Minibinder edits at a helix and strand of an acetyl xylan esterase domain

A tyrosine on a target helix marked the middle of this site, with a leucine beside it, a proline-bearing loop just beyond, and a strand running nearby. The target was an acetyl xylan esterase domain-containing protein from an Acidimicrobiaceae bacterium, and the binder was an 83-residue miniprotein. All structures and outcomes here were computed, and none was measured.

Target sequence: MNSPSTHELAFSAADGWPLGAVWHRPTSDADVPAVVTVAGSRHERDAWKRTCDFLAQHGVATLMLDIRGRGASRGGCTYARMGPGQRRRVRFDVARALEVVAEQPGVDPDRLGVLAEQDTAAEAVEAAAGCDGVLAVCLVSPRHAGRVAAALDIRPVSVLALASTEDREGVRAAVDAYLASAPEGSDLAVFSGLGIGITMASVLQFEQPEAEPLEDRIARWLADRLS

Starting binder: MSFVITFRGDPVTAKVRVLPEYPAPPKLVEVITRFASRPEKPRKILIEVTPEGKASELAEGYTRDLPPEFLEQVKRKVLELVG

Structure prediction before any mutation:
């Protein structure tokens, strides 16, 4: 039985941008599935930390990516100072992260997932479309409905899409992603009054403290799809 | 839940599910349809069902390539099952 491992990984996107991420593989006798997490541009990678802890409990390895211009991936320019074209190159960050994860010891490269939120969800899904090993994508308050749906039309996968009604753009993108996704295993959850992004989980837990944490629900869904 | 219809001579099977997380009313109903002539290309349809028994398509632009009379048959069947 392999001990769990956690450490920083460093690698470069296809266009040379230096990237950092936190890798965690849980204890397992067999190859495990793995998920790349992609925080929205207004959050740091640690916004997914609790969800990654739940994923590990379900036997799923995680790579918590810092996108270009953030955290361990700062390079020469912050994300906030980038123009739209450079920001769209985040798809290269996610694509390379998926390759790196697929090559990690103890990972099954045919059982990969992506977890993304808000504005960077589009780049994450675009990258996932080019990776045959990705079977499942979870999107929280996604943006850019047309781009997200188009990427899923290229290679439909199981999608869990979440949004809250006061985020009309997020609901539209979540609905469109759900409609474009694979028919088996996909789901749509629309809430009311929870705000935007993974911080919806904190609001929901405050309002319903006895309910299953949203992060564990996301983790279980990903683990089930990747099993 | 499921149903079968025939559309222009083509049998269509449909699986129906009420999505549990959608602020009610209305209910949000997933319909996955498979035409016997093209079973490898299922189509997902989302339908809102009001307590008054009205069915309308959510994100109707996604299904504009489907015939309106087919969508009307689907809505009618959904109302029978969940309305």
């Amino acid at each position: 039985m392999n001990s769990p491992s956690t450490h920083e990984l460093a690698f470069s996107a296809a266009d040379g941008w230096p990237l950092g991420a936190v890798w965690h593989r849980p204890t397992s006798d067999a190859d495990v599935p793995a998920v790349v997490t992609v925080a929205g541009s207004r959050h740091e990678r640690d916004a997914w930390k609790r969800t990654c802890d739940f994923l590990a409990q379900h036997g799923v390895a995680t790579l918590m990516l810092d996108i270009r211009g953030r955290g361990a991936s700062r390079g020469g320019c912050t994300y906030a100072r980038m123009g739209p074209g450079q920001r769209r190159r985040v798809r290269f960050d996610v694509a390379r992260a998926l390759e790196v994860v697929a090559e990690q010891p103890g990972v099954d490269p045919d059982r990969l997932g992506v977890l993304a939120e808000q504005d960077t969800a589009a780049e994450a899904v675009e990258a996932a479309a080019g990776c045959d090993g990705v079977l499942a994508v979870c999107l929280v308050s996604p943006r850019h409905a047309g781009r997200v749906a188009a990427a899923l039309d290229i290679r439909p996968v199981s999608v869990l899409a979440l949004a809250s009604t006061e985020d009309r753009e997020g609901v539209r993108a979540a609905v469109d992603a759900y409609l474009a996704s694979a028919p088996e295993g996909s789901d749509l959850a629309v809430f009311s009054g929870l705000g935007i992004g993974i911080t919806m989980a904190s609001v929901l837990q405050f309002e319903q403290p006895e309910a299953e944490p949203l992060e564990d629900r996301i983790a279980r869904w990903l683990a089930d799809r990747l099993s | 839940m499921s149903f079968v219809i025939t559309f222009r001579g083509d049998p269509v099977t449909a699986k129906v599910r009420v999505l549990p997380e959608y602020p009610a009313p209305p209910k949000l109903v997933e319909v996955i349809t498979r035409f016997a002539s093209r079973p490898e290309k299922p189509r997902k349809i989302l339908i809102e069902v009001t307590p008054e028994g009205k069915a309308s398509e959510l994100a109707e632009g996604y299904t504009r390539d489907l015939p309106p009379e087919f969508l009307e048959q689907v809505k009618r069947k959904v109302l029978e099952l969940v309305g």

In the starting model, the binder's strands lay over target Y178 and L179, while its loop from L19 to P23 followed the target strand from D187 to F191. Each design was made from the best one so far, called the parent, and compared with it.

Design 1. E21P/P42M sharply lowered predicted affinity. In the parent, binder loop residue E21 had packed against target A189 and F191, formed a salt bridge with R217 and made a backbone hydrogen bond with V190. Binder P42, in another loop, had rested on target P183. The variant could not be docked reliably. Proline has neither a charge nor an amide hydrogen, which may have mattered at position 21, but the edits could not be judged separately.

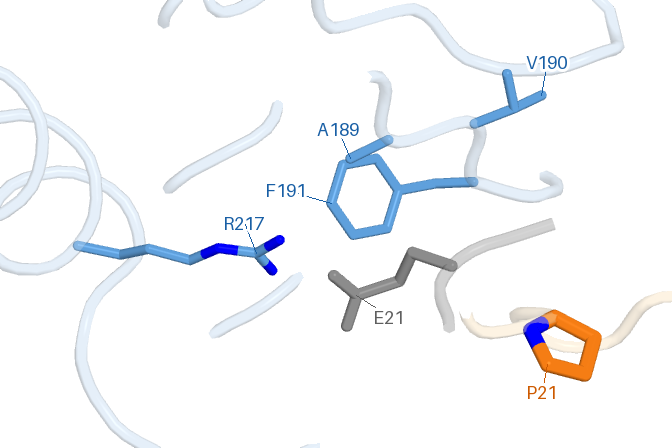
E21P overlaid on the parent's pose near target A189, V190, F191 and R217, with the old side chain gray, the new one orange and target residues blue. In every panel, a dashed line is a polar contact in that particular model; the description keeps to bonds found in a majority of the models.

Design 2. With R17H, the parent was predicted to remain by far the better binder. From the binder's second strand, R17 had formed a salt bridge with target D187 and a hydrogen bond to the S186 backbone. Histidine gave no dependable pose, probably because it is shorter and mostly uncharged, a poor partner for an aspartate.

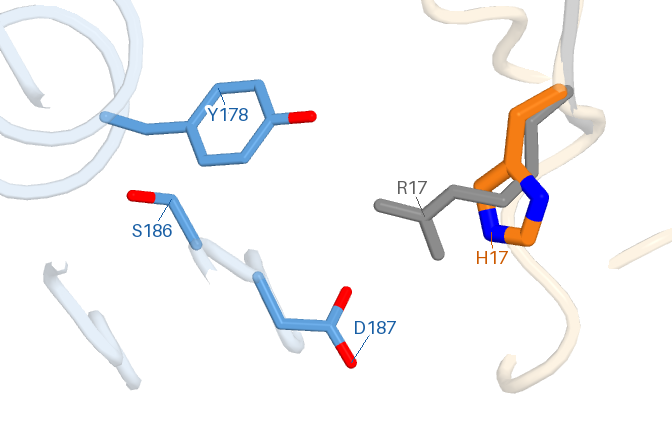
R17H overlaid on the parent's pose near target Y178, S186 and D187.

Design 3. P23A was expected to make a much looser binder. The binder's loop proline had packed against target T165 and V190. Alanine instead hydrogen-bonded to V190 through its backbone and touched F191 and S192. Meanwhile binder E21 lost F191, and binder K44 lost its contacts with A182 and P183. The proline ring may have held the loop in a shape that suited the wider interface.

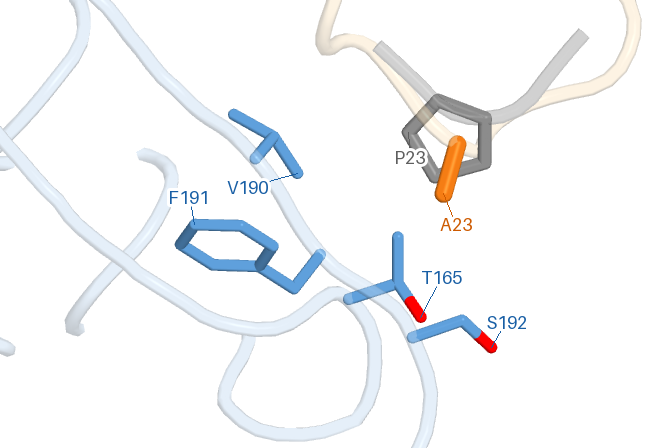
P23A with target T165, V190, F191 and S192.

Design 4. Modelled against the target, P23D showed a large loss in affinity. The proline's packing on target T165 and V190 gave way to an uncertain placement of the whole binder. Aspartate removed the ring, as alanine had, and presumably added the cost of a charge beside a nonpolar valine.

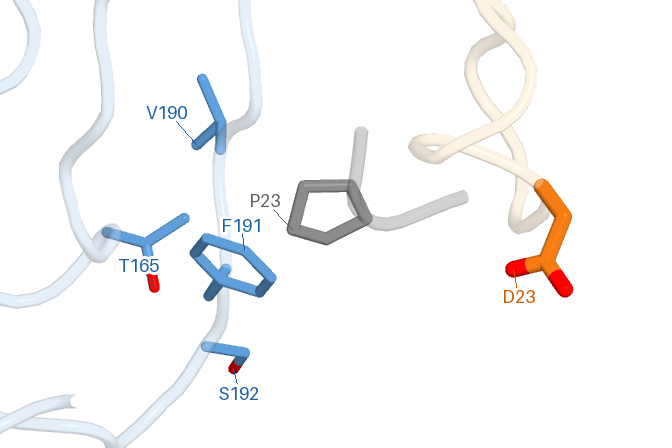
P23D overlaid on the parent's pose near target T165, V190, F191 and S192.

Design 5. Y62K lowered predicted affinity. Binder Y62, in a loop, had covered target L179 and A180 and hydrogen-bonded to the L179 backbone. Lysine packed on D176 and L179, but lost A180 and the hydrogen bond and made no salt bridge with the aspartate. Binder P23 picked up F191 and S192, to no net benefit. A broad ring seemed to suit this helix face better than a flexible, charged chain.

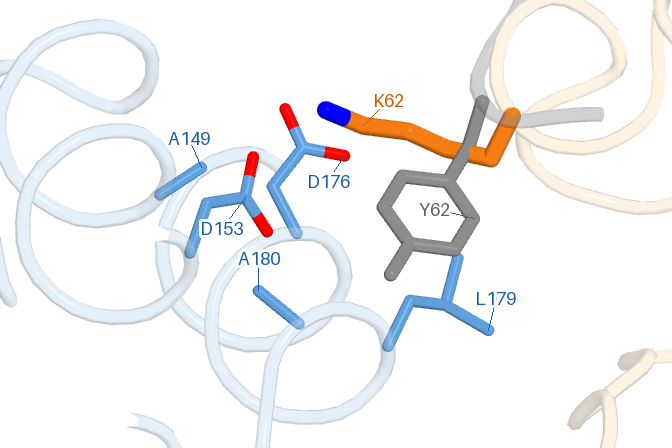
Y62K with target D176, L179 and A180.

Design 6. Against L19V/P23A, the parent was again the better binder by prediction. Binder L19 had packed on target L188, which the shorter valine only grazed. A23 repeated its earlier contacts with V190, F191 and S192. Binder R17 gained a hydrogen bond to Y178, while E21 lost F191 and K44 lost L179. The setback was smaller than with P23A alone, so L19V may have softened it, though the contacts did not show clearly how.

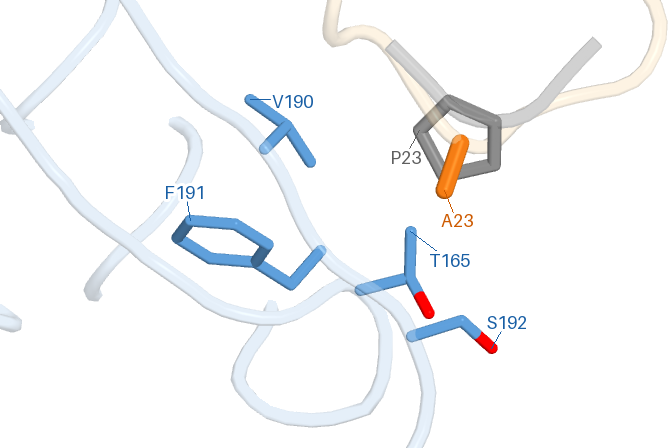
P23A with target T165, V190, F191 and S192.

Design 7. R17V/L46Y was predicted to bind far more loosely. Valine could not replace binder R17's salt bridge to target D187. L46, on the binder's fourth strand, had packed against target Y178 and L179, where tyrosine might have been too bulky. No credible complex emerged, and either edit could have been responsible.

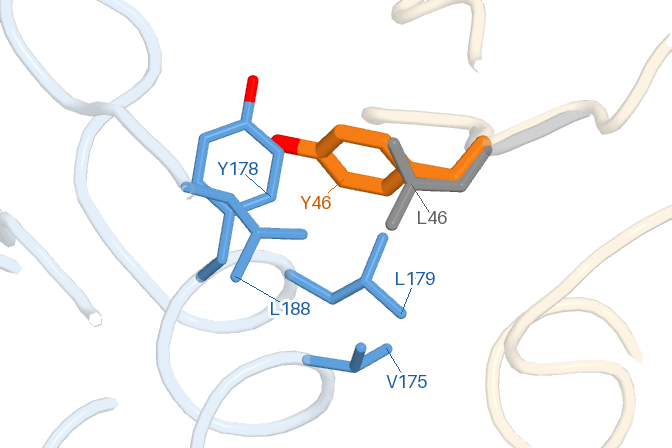
L46Y overlaid on the parent's pose near target V175, Y178, L179 and L188.

Design 8. E21F/Y62P came out with a large loss in computed affinity. Phenylalanine removed the charge that binder E21 had offered target R217, and proline removed the aromatic ring that binder Y62 had laid over L179 and A180. With both changed and the pose unresolved, the loss could not be apportioned.

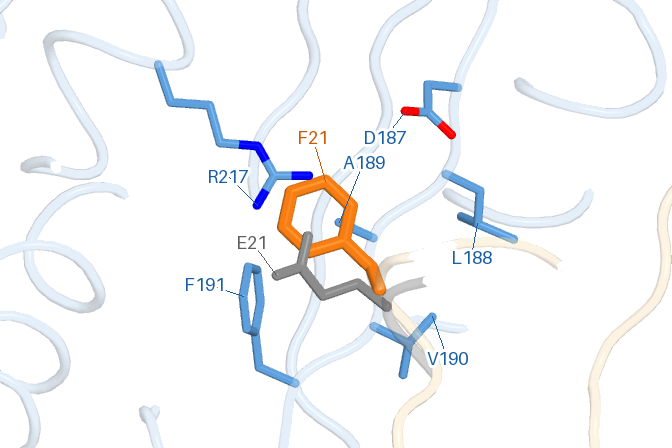
E21F overlaid on the parent's pose near target A189, V190, F191 and R217.

Design 9. R17E cut predicted affinity steeply. It put a negative charge where the binder's arginine had paired with target D187, and the model found no convincing pose. Repulsion was plausible, but histidine had also fared badly, so losing the long, positive side chain was probably enough.

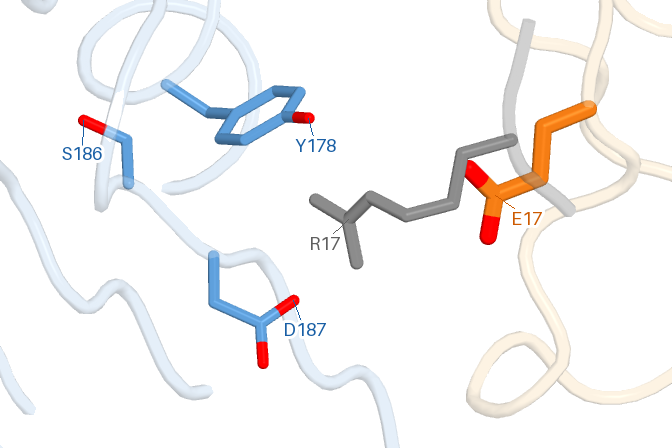
R17E with target Y178, S186 and D187.

Design 10. With A59G, the parent was predicted to be outperformed. Binder A59, in a loop, had only brushed target V175, D176 and L179, and glycine still brushed V175 and L179. The clearer changes lay elsewhere. The backbone hydrogen bond with target V190 passed from binder E21 to Y22, P23 moved from V190 to S192, I32 left P183, and E30 came close to the like-charged D187. Removing the methyl may have let the binder settle differently, although these contacts did not explain the gain. This design became the parent.

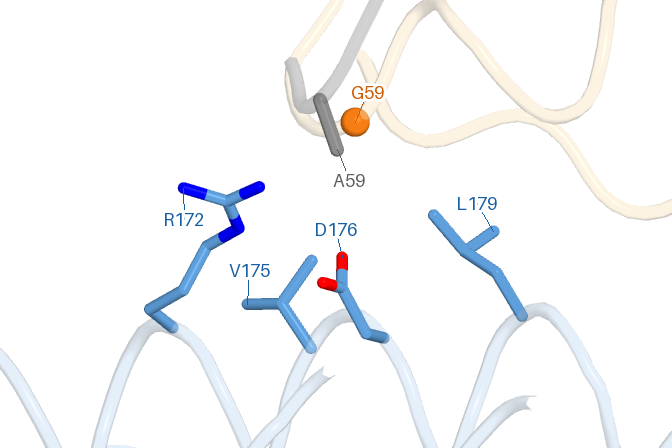
A59G with target R172, V175, D176 and L179.

Design 11. E21Y made the modelled binding much looser. Tyrosine packed on target V190, giving up the glutamate's contacts with A189 and F191 and its salt bridge to R217. Binder Y22 lost its packing on V190, and L46 lost L188. New contacts, from binder L19 to Y178 and from Y62 to the L179 backbone, did not compensate. This lone edit suggested that the glutamate itself mattered, consistent with designs 1 and 8.

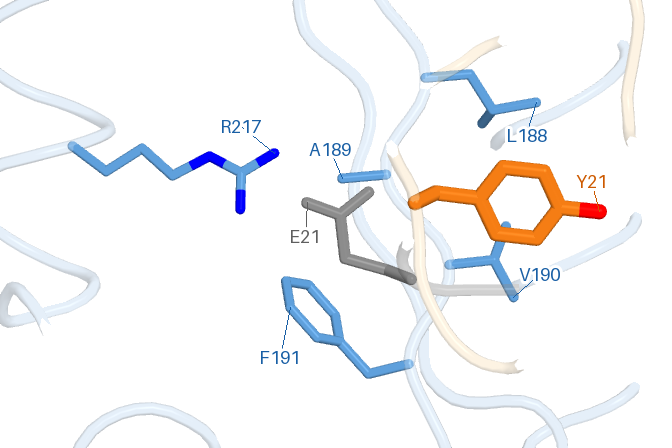
E21Y with target A189, V190, F191 and R217.

Design 12. Set against the target, R34H/L46T gave a large predicted drop in affinity. R34, on the binder's third strand, had formed a salt bridge with target E184, and L46 had nestled among Y178, L179 and L188. Histidine offered little charge and threonine less nonpolar surface. The binder no longer docked convincingly, and neither edit was tested alone.

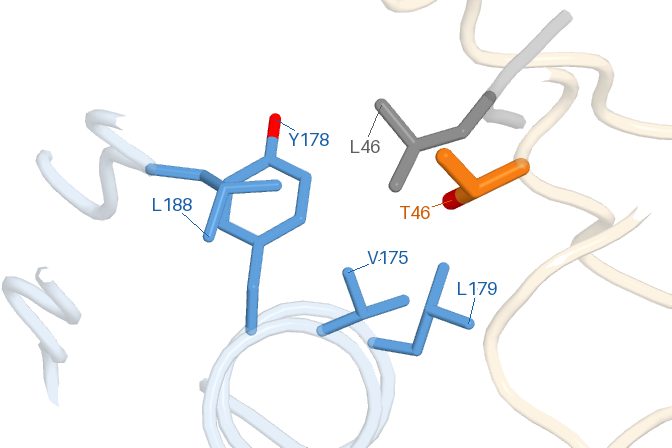
L46T with target V175, Y178, L179 and L188.

Design 13. R17V/I32Y greatly reduced expected affinity, and its pose was unreliable. Binder R17 again gave up its salt bridge with target D187, while I32, on the third strand, had been only skimming Y178. Every replacement of R17 had gone this way, so the result said little about tyrosine at position 32.

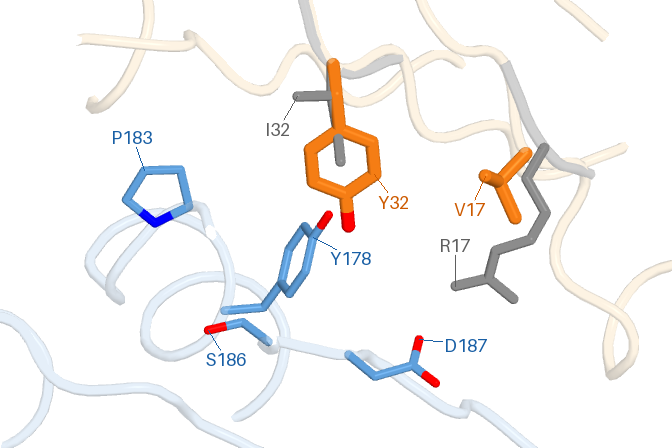
R17V/I32Y overlaid on the parent's pose near target Y178, P183, S186 and D187.

Design 14. With P23V, the parent was computed to stay well ahead as a binder. Proline had been packing on target T165 and S192. Valine, like alanine, kept or found S192, touched F191 and made the backbone hydrogen bond to V190, but left T165. Since a similarly sized nonpolar residue would not do, the ring's rigidity or its fit against T165 seemed to be what counted.

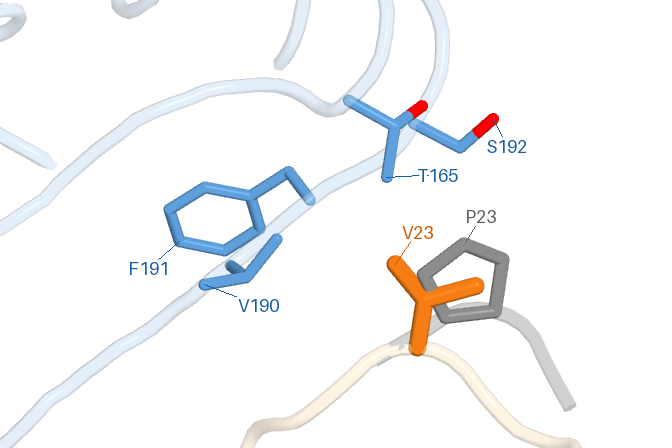
P23V with target T165, V190, F191 and S192.

Design 15. E30S made a tighter binder in the prediction. On the binder's third strand, E30 had packed on and hydrogen-bonded to target Y178, but sat near the negative D187. Serine kept the hydrogen bond without the charge. Relief of that repulsion probably outweighed the lost packing and the loss of binder K44's hydrogen bonds to the S181 side chain and A182 backbone. This design became the parent.

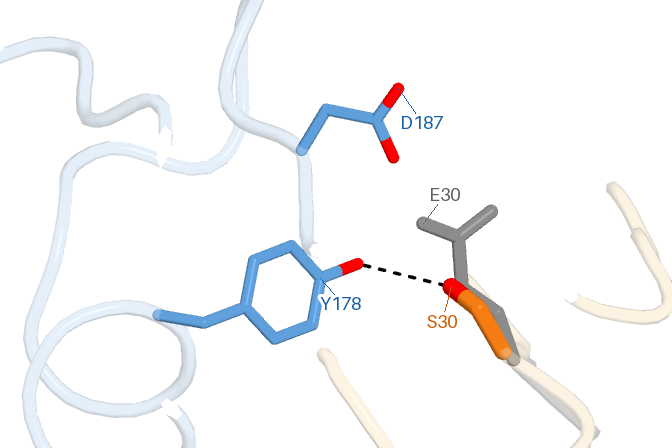
E30S with target Y178 and D187.

Design 16. E57V/Y62F showed a gain in modelled affinity. Position 57, on the binder's fifth strand, made no lasting target contact before or after. Binder F62 packed on target D176, L179 and A180 just as the tyrosine had. The hydroxyl no longer had a hydrogen bond to the target in this parent, so removing it may have cost little. The contacts did not account for the gain, and neither edit could take the credit alone. Both were kept.

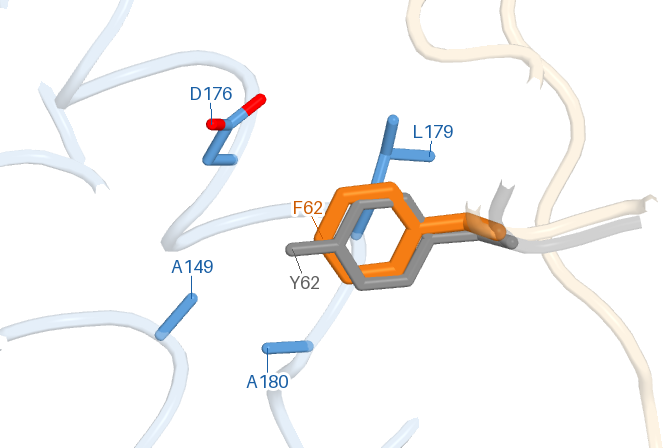
Y62F with target D176, L179 and A180.

The best design overall was design 16, carrying E30S/E57V/A59G/Y62F. It was predicted to bind far better than the start, with a confidently modelled interface.

Final binder: MSFVITFRGDPVTAKVRVLPEYPAPPKLVSVITRFASRPEKPRKILIEVTPEGKASVLGEGFTRDLPPEFLEQVKRKVLELVG

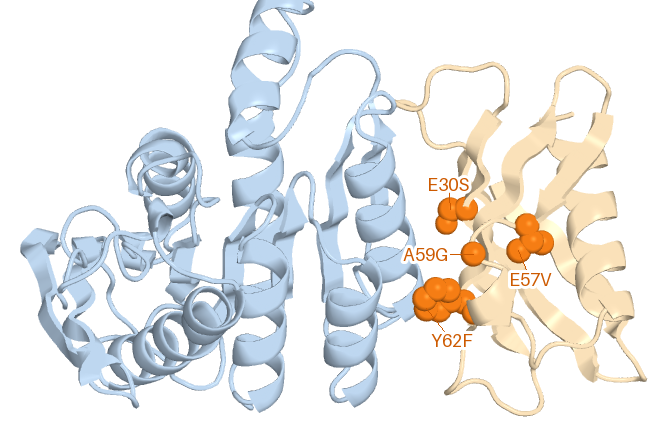
The whole final complex, with the target pale blue, the binder pale orange and side chains that differ from the start as orange spheres.

For this target, the predictions favored nonpolar cover of the helix, flanked by matched charges. Binder L46 sat among target V175, Y178, L179 and L188, and an aromatic ring at 62 covered D176, L179 and A180. Binder K44, never edited, packed there too and hydrogen-bonded to the Y178 and S181 backbone. The strongest cases were for arginine at binder position 17 facing D187, glutamate at 21 facing R217, and proline at 23 against T165. The evidence for L46, and for binder R34 opposite E184, came only from paired edits.

The models also preferred a small, neutral hydrogen-bonding residue at 30 beside target Y178, and glycine over alanine at 59. They argued against a negative charge near D187, lysine at 62, breaking the salt bridges, and trading the loop proline for a new backbone hydrogen bond.